Scientist: The surface this antibody Fv covers on the human lysosomal thioesterase PPT2 is a patch of helices and loops, with aromatic and aliphatic side chains among charged ones.

Target: SYKPVIVVHGLFDSSYSFRHLLEYINETHPGTVVTVLDLFDGRESLRPLWEQVQGFREAVVPIMAKAPQGVHLICYSQGGLVCRALLSVMDDHNVDSFISLSSPQMGQYGDTDYLKWLFPTSMRSNLYRICYSPWGQEFSICNYWHDPHHDDLYLNASSFLALINGERDHPNATVWRKNFLRVGHLVLIGGPDDGVITPWQSSFFGFYDANETVLEMEEQLVYLRDSFGLKTLLARGAIVRCPMAGISHTAWHSNRTLYETCIEPWLS

Starting binder: VH: QVQLVQSGAEVKKPGSSVKVSCKASGGTFSDYAISWVRQAPGQGLEYLGYIIPIFGTAKYNEKFKGRVTITADKSTSTAYMELSSLRSEDTAVYYCARGPGFSDFWEGYFDYWGQGTMVTVSS VL: DVVMTQSPLSLPVTLGQPASISCRSSQSLVYRDGNTYLYWFQQRPGQSPRRLIYEVSNRDSGVPDRFSGSGSGTDFTLKISRVEAEDVGVYYCMQGTHWPYTFGQGTKLEIK

Structure prediction before any mutation:
Amino acid sequence: SYKPVIVVHGLFDSSYSFRHLLEYINETHPGTVVTVLDLFDGRESLRPLWEQVQGFREAVVPIMAKAPQGVHLICYSQGGLVCRALLSVMDDHNVDSFISLSSPQMGQYGDTDYLKWLFPTSMRSNLYRICYSPWGQEFSICNYWHDPHHDDLYLNASSFLALINGERDHPNATVWRKNFLRVGHLVLIGGPDDGVITPWQSSFFGFYDANETVLEMEEQLVYLRDSFGLKTLLARGAIVRCPMAGISHTAWHSNRTLYETCIEPWLS
Amino acid sequence: QVQLVQSGAEVKKPGSSVKVSCKASGGTFSDYAISWVRQAPGQGLEYLGYIIPIFGTAKYNEKFKGRVTITADKSTSTAYMELSSLRSEDTAVYYCARGPGFSDFWEGYFDYWGQGTMVTVSS
Amino acid sequence: DVVMTQSPLSLPVTLGQPASISCRSSQSLVYRDGNTYLYWFQQRPGQSPRRLIYEVSNRDSGVPDRFSGSGSGTDFTLKISRVEAEDVGVYYCMQGTHWPYTFGQGTKLEIK
Repeated sequence: SYKPVIVVHGLFDSSYSFRHLLEYINETHPGTVVTVLDLFDGRESLRPLWEQVQGFREAVVPIMAKAPQGVHLICYSQGGLVCRALLSVMDDHNVDSFISLSSPQMGQYGDTDYLKWLFPTSMRSNLYRICYSPWGQEFSICNYWHDPHHDDLYLNASSFLALINGERDHPNATVWRKNFLRVGHLVLIGGPDDGVITPWQSSFFGFYDANETVLEMEEQLVYLRDSFGLKTLLARGAIVRCPMAGISHTAWHSNRTLYETCIEPWLS
Repeated sequence: QVQLVQSGAEVKKPGSSVKVSCKASGGTFSDYAISWVRQAPGQGLEYLGYIIPIFGTAKYNEKFKGRVTITADKSTSTAYMELSSLRSEDTAVYYCARGPGFSDFWEGYFDYWGQGTMVTVSS
Repeated sequence: DVVMTQSPLSLPVTLGQPASISCRSSQSLVYRDGNTYLYWFQQRPGQSPRRLIYEVSNRDSGVPDRFSGSGSGTDFTLKISRVEAEDVGVYYCMQGTHWPYTFGQGTKLEIK
């Protein structure tokens, strides 16, 4: 039998968005128990990410308890950040495959339709004024906003991303790293035609330097310092990178070729 | 010029509920947080919570959690505060006030206030 | 909750003389972004509060220059250089750094 699969949705999203993914899993892994968590739907996805982590933690505990052999996580977009924080805060999680489906793991610095809808007169160059204020940090989008031109503000004011990345000191950082390293595999999925995640390499732990040149995962200080375990996982052979061109942000969970190539092999 | 116009005074019995409205004009309603603050007779100001109309999300002072509901209607540019299980100590003037917005960077905590709504709770 | 303590609570002042109101917080109001979210409000008799000062020392548009704010960390001051009859009312400090946002008790300014 197959391990249960837990699915965590993204910003302005809900469990319905994953109906095609559920169909693909049923076809290739019949009998697999798949739970798409129906929490923080729609506008509730704007709540602070630590609140979302707490709520999702409460939901996954009974599922993991009923599956001592382990579970898999499939986490889409903003949901990938929720899931990474879950793996850091849970000292007894039993996740084998953590599948990060086009998630802004190193942050977001892009003018998108979502951001224009939320902040209609703001541009990426001036959002730091809102996002790094105490008011701005009450919104999930601002919890992972990463302005490469105001890195001091990011490092000091981010209430979520700078902490889970180990970019700002935290008394729990050592424990969070230990917990995250319990994962069997980290599967990173994303691609250049996503259109929302900016830079798209954020899904692979790459990000801009101060000149907006993308530095890949192995060039990032968080990797080099092994702040939360990326270097250890890579050395262990536990990181899988699965880039795919031609897929827009809303299509990652409804593309059969993407599923068969990047997701299916990890659902043991 | 932004204006916040509140509903009229109310007299209520203990145990009932009151819903106060706050209609915004002269600006873009969905661009700003709307906060609720009360002032008991002869007393200072006490913060209840806020709503961000574009998101529809509300945040409450824990002191009032479970009794206060804050909502917004973008189509009418109106925010609402409902306080349930009223007690005599809830007698106060209730104000709405505008908070920070999304359209420009500025520090707009309570830069515009409604005229206040007197709520009297008596048996 | 952050406690905001104002002093004095009652401030009788002769017209034309200066006035000074102190506000002290139980925690630093410097947020991680380096800004200090401390505000001053005026409530004239029978009216809604009006914001005077935002972020410690910035006067709102239309606020006379006889009003000034200063301070840092946990200690803040509102000054009126020459009190006028229209300044009668209650003055509140408020902090916006720590949730829930909290107000001082108020300082009632009166002409003696």

Colleague: Nothing here is measured in a lab: the structures are predicted, and each effect is judged from the computed interface. Numbering is sequential along each chain. Binder residues carry HC or LC, for heavy or light chain; unmarked residues are PPT2's.

Scientist: HC Thr57 only grazes Arg43 and Glu44. Does HC T57I leave affinity intact?

Colleague: No, predicted affinity actually rises sharply, and this becomes the template. Isoleucine rests against Leu46, and HC Ala58 gains a backbone hydrogen bond with Arg47. A fully nonpolar side chain probably suits that leucine better than threonine does.

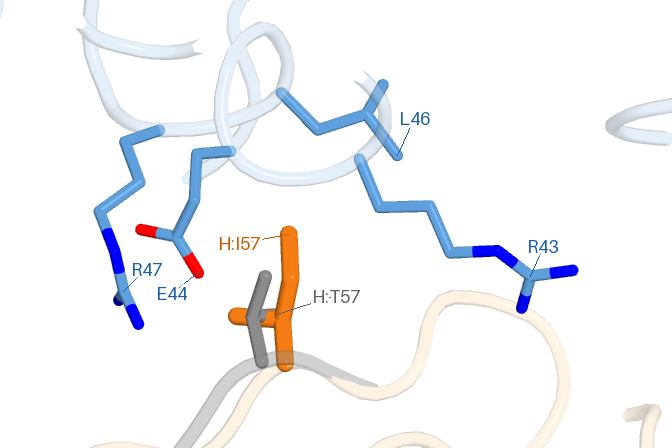
HC T57I beside Arg43, Leu46 and Arg47, with the old side chain gray, the new one orange and target residues blue. These views use one predicted model apiece and draw its polar contacts as dashes; the text counts only contacts that most of the models share.

Scientist: HC Tyr50 skims Trp135, Glu138 and Phe139, HC Ile54 has a backbone hydrogen bond with Arg43, HC Phe55 covers Leu46 and Leu118, and HC Trp106 meets Arg129. How does HC Y50F/I54D/F55M/W106Q stack up against the template?

Colleague: Far behind it in predicted binding. Methionine keeps hydrophobic contacts, but glutamine hardly reaches Arg129, and HC Ile52 leaves Trp135. Losing aromatic bulk or putting a charge near hydrophobic residues may be responsible.

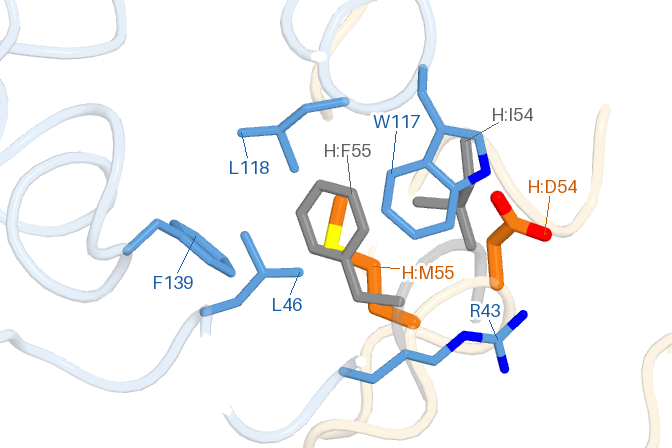
HC I54D/F55M with Arg43, Leu46, Trp117, Leu118 and Phe139.

Scientist: HC Ile57 touches Leu46, while HC Ser30 and LC Glu55 have no lasting contacts. Should I expect HC S30T/I57T with LC E55K to boost binding?

Colleague: No, expect a steep decline. None of the new residues holds the target, and the Arg47 hydrogen bond disappears. Undoing the first step is the likeliest cause.

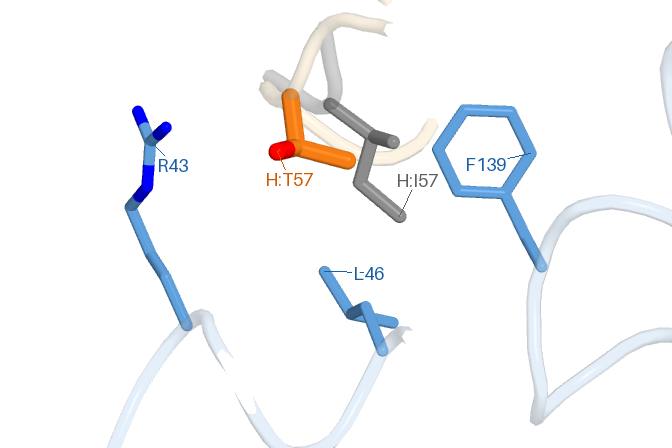
HC I57T near Arg43, Leu46 and Phe139, with the old binder laid onto the new pose.

Scientist: HC Gly56 brushes Arg43. Would binding be better or worse after HC G56D/I57T with LC E55K?

Colleague: Much worse, by the prediction. Aspartate forms a salt bridge with Arg43, but threonine scarcely reaches Leu46, and backbone hydrogen bonds with Arg43 and Arg47 go. The charge pair apparently cannot make up for those losses.

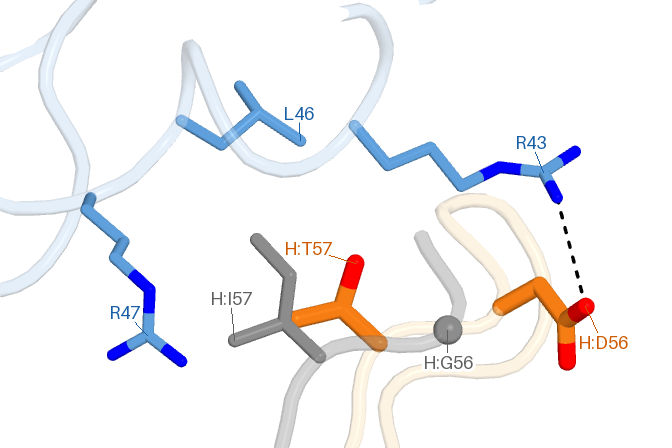
HC G56D/I57T with Arg43, Leu46 and Arg47.

Scientist: HC Pro100 lies against Trp135. What is your verdict on HC P100L with LC E55K: a help, a hindrance, or neither?

Colleague: A large predicted hindrance. Leucine still meets Trp135 and lysine touches nothing steadily, so beyond the lost Arg47 bond, the contacts explain little. Proline's rigidity may support CDR-H3.

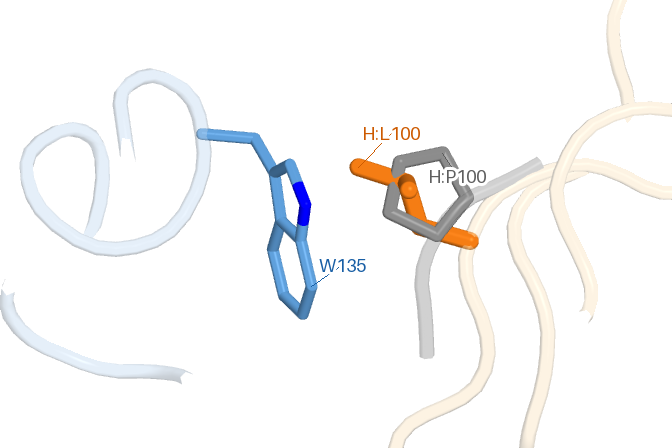
HC P100L beside Trp135.

Scientist: This step combines HC I54M/G101S/F105Y with LC E55K/W99R. HC Ile54 has its Arg43 bond, HC Gly101 skims Ile130 and Trp135, HC Phe105 rests on Ile130, and neither LC residue engages. Do you estimate that it strengthens, weakens or preserves binding?

Colleague: Strengthens it slightly, by this estimate, and all these mutations enter the template. LC Arg99 forms a salt bridge with Glu138, and HC Met54 reaches Pro120. HC Tyr105 lies along Ser122, Asn126, Leu127 and Arg129 and hydrogen-bonds to the Met123 backbone, while HC Ser101 stays marginal. The new polar pairings may help, though no mutation can be credited alone.

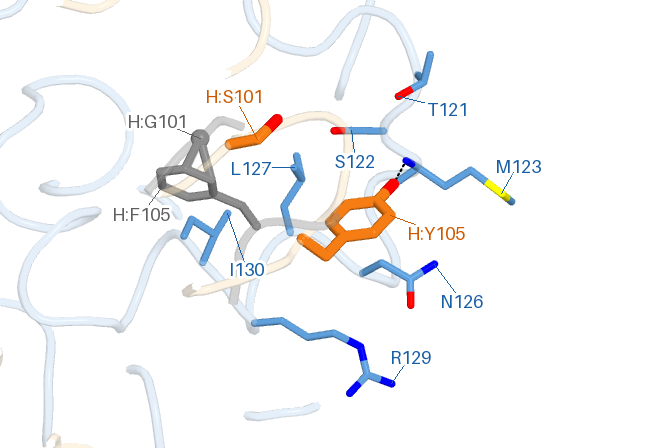
HC G101S/F105Y with Ser122, Met123, Asn126, Arg129 and Ile130.

Scientist: HC Ile57 still meets Leu46, and HC Ser101 grazes Ile130 and Trp135. Does HC I57F/S101G leave affinity intact?

Colleague: Yes, predicted affinity holds, and the template stays. Phenylalanine leans on Arg47 and Phe139, and glycine makes a backbone hydrogen bond with Trp135. HC Phe102 loses Ile130 and Cys142, so gains and losses plausibly cancel.

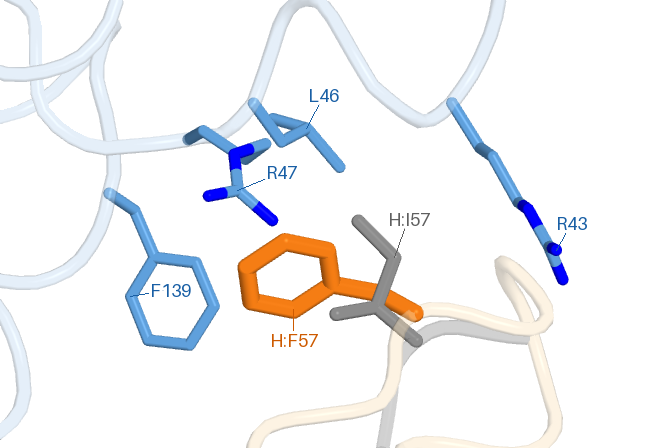
HC I57F with Leu46, Arg47 and Phe139.

Scientist: HC Ser103 has a backbone hydrogen bond with Thr121. How does HC S101G/S103P compare with the template?

Colleague: Its modelled binding falls far behind. Proline touches Thr121 without that bond, glycine only brushes Trp135, and HC Tyr50 and HC Ile52 both leave Trp135. Since the previous step tolerates glycine, I suspect proline distorts the loop.

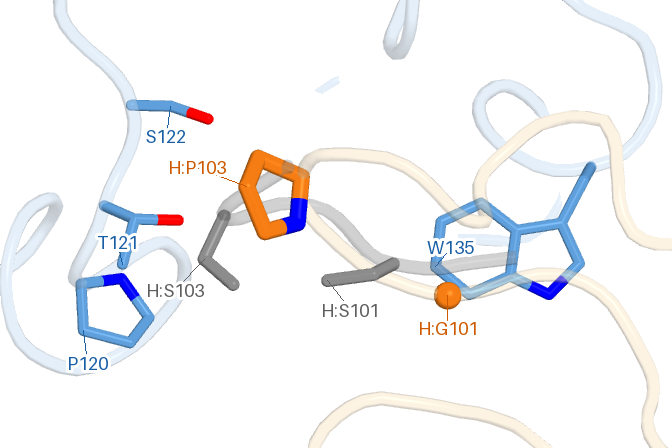
HC S101G/S103P with Thr121, Ser122 and Trp135.

Scientist: HC Tyr50 engages Trp135, Glu138 and Phe139; HC Phe55 and HC Ile57 share Leu46; HC Ser103 holds Thr121; and LC Arg32 meets Asn156 and Ala157, near the like-charged Arg168. Is binding better or worse after HC Y50L/F55D/I57D/S103Y with LC R32I?

Colleague: Far worse, as computed. The placement is too uncertain for contacts to be read, but carboxylates facing a hydrophobic patch would probably be costly.

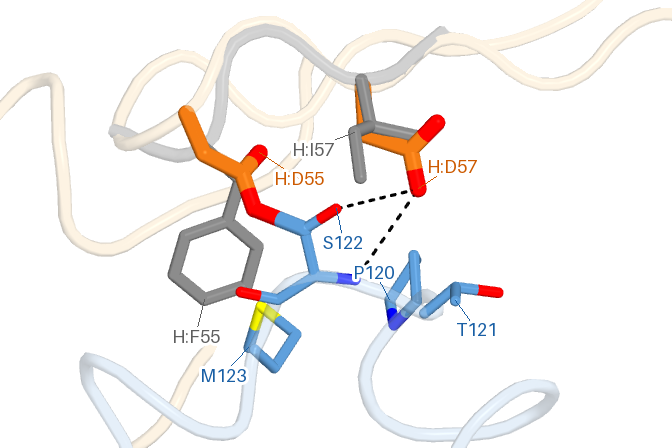
HC F55D/I57D with Pro120, Thr121, Ser122 and Met123, the old binder laid onto the new pose.

Scientist: HC Tyr109 grazes Trp135, LC Tyr31 covers Ser133 and Pro134, and LC Arg99 touches Pro134 and pairs with Glu138. Is HC Y109I with LC Y31W/R99V a help or a hindrance?

Colleague: Neither, really, in the prediction, so the template stands. Tryptophan adds Gln137 and a hydrogen bond to the Tyr132 backbone. That may offset valine meeting Glu138 without a salt bridge, while isoleucine makes no lasting contact.

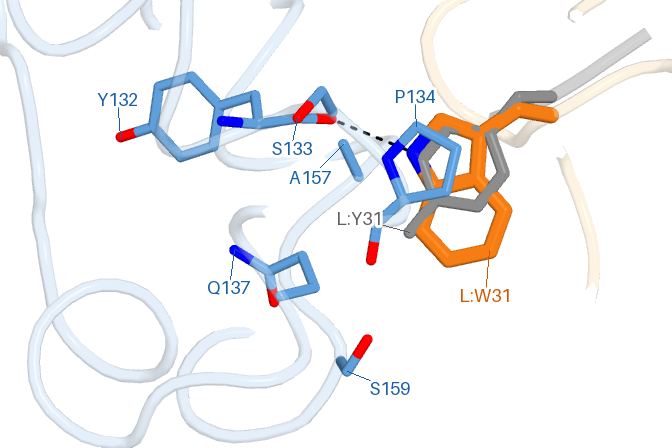
LC Y31W with Tyr132, Ser133, Pro134 and Gln137.

Scientist: LC Gly96 brushes Pro134, HC Ile57 sits on Leu46, and HC Ser101 remains marginal. What is your best estimate for HC I57Y/S101G with LC G96A?

Colleague: It preserves binding, by this estimate, and is not carried forward. Tyrosine meets Arg47 and Phe139, glycine bonds with Trp135, and alanine still only skims Pro134. Again, an aromatic ring seems an acceptable substitute for HC Ile57.

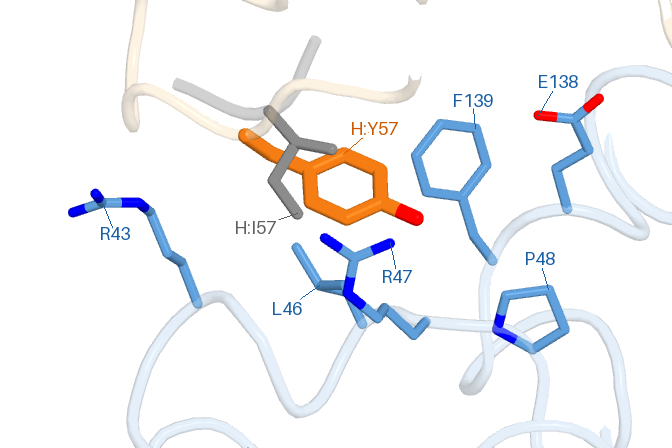
HC I57Y with Leu46, Arg47 and Phe139.

Scientist: HC Asp31 has no steady partner, HC Tyr50 covers Trp135 and Phe139 and bonds to Glu138, and HC Ser103 bonds with Thr121. Should I expect a boost from HC D31Y/Y50W/S101G/S103T with LC G96A?

Colleague: Yes, a boost is predicted, and this becomes the template. HC Tyr31 reaches Pro120, HC Trp50 spans Trp135 and Phe139, and HC Gly101 bonds with Trp135, which HC Ala33 now touches too. The new threonine and alanine make only glancing contact, so the Thr121 bond looks dispensable. Broader aromatic packing is a plausible reason, though nothing isolates it.

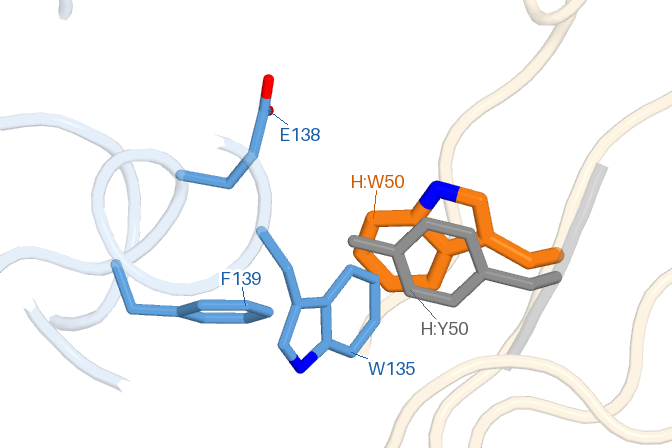
HC Y50W with Trp135, Glu138 and Phe139.

Scientist: In this template, HC Gly99, HC Tyr105 and LC Gly34 all lack stable contacts. Would binding be better or worse after HC G99E/Y105N with LC G34A?

Colleague: Worse, the prediction says. Of the new residues only glutamate reaches the target, brushing Trp135, while HC Ala33 and HC Trp50 lose that ring. A charged side chain there may disturb the packing.

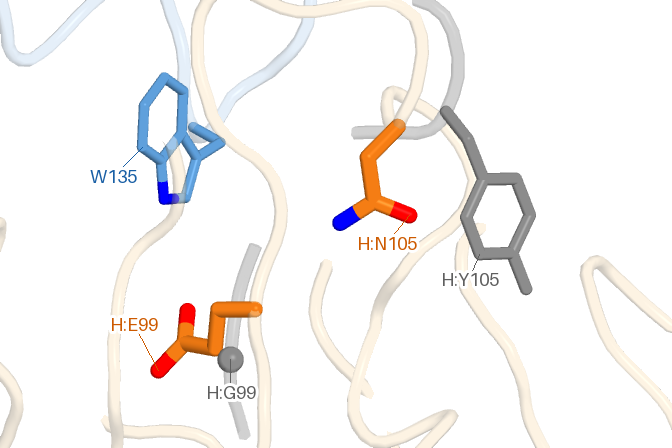
HC G99E/Y105N with Trp135.

Scientist: LC Arg59, like HC Tyr105, has no steady partner. What is your verdict on HC Y105D with LC R59L?

Colleague: Neither help nor hindrance to predicted binding, so the template is unchanged. Both new residues stay off the target, which probably explains the tolerance.

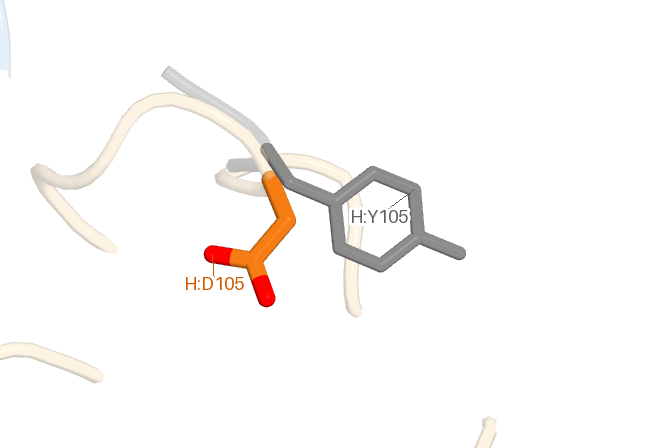
HC Y105D, with no target residue close enough to draw.

Scientist: Which design comes out best overall?

Colleague: The one carrying HC D31Y/Y50W/I54M/T57I/S103T/F105Y and LC E55K/G96A/W99R. It is predicted to bind far better than the start, with a confidently modelled interface.

Its sequence: VH: QVQLVQSGAEVKKPGSSVKVSCKASGGTFSYYAISWVRQAPGQGLEYLGWIIPMFGIAKYNEKFKGRVTITADKSTSTAYMELSSLRSEDTAVYYCARGPGFTDYWEGYFDYWGQGTMVTVSS VL: DVVMTQSPLSLPVTLGQPASISCRSSQSLVYRDGNTYLYWFQQRPGQSPRRLIYKVSNRDSGVPDRFSGSGSGTDFTLKISRVEAEDVGVYYCMQATHRPYTFGQGTKLEIK

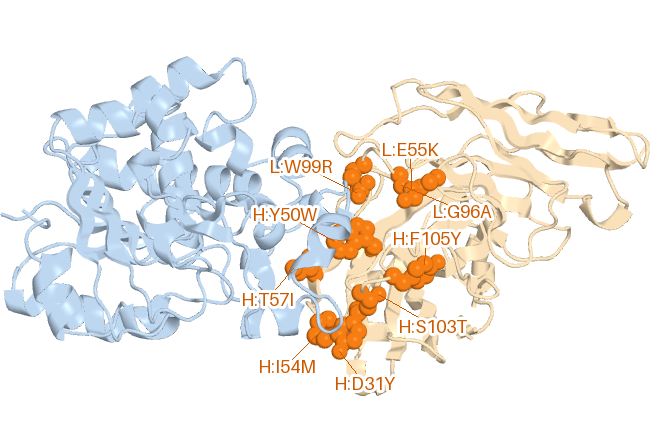
The whole final complex, with PPT2 pale blue, the binder pale orange and side chains that differ from the start as orange spheres.

Scientist: So what does this target want from a binder?

Colleague: The predictions favor hydrophobic cover. The clearest case is HC position 57 near Leu46, where isoleucine far outdoes threonine and aromatic rings appear tolerated. Nearby, HC Met54 and HC Phe55 cover Trp117, while HC Trp50, HC Ile52 and HC Phe102 enclose Trp135 and Phe139, with HC Pro100 and HC Trp106 also on Trp135. At the edges, the favored design sets HC Tyr31 against Pro120 and LC Tyr31 against Pro134, and pairs HC Lys59 and LC Arg99 with Glu138.

The warnings come from combined mutations, so they are less certain. The predictions argue against acidic residues at HC positions 54, 55, 57 and 99, against proline at HC position 103, and against trading HC Pro100 for leucine. They also disfavor giving up the Leu46 packing for a salt bridge to Arg43.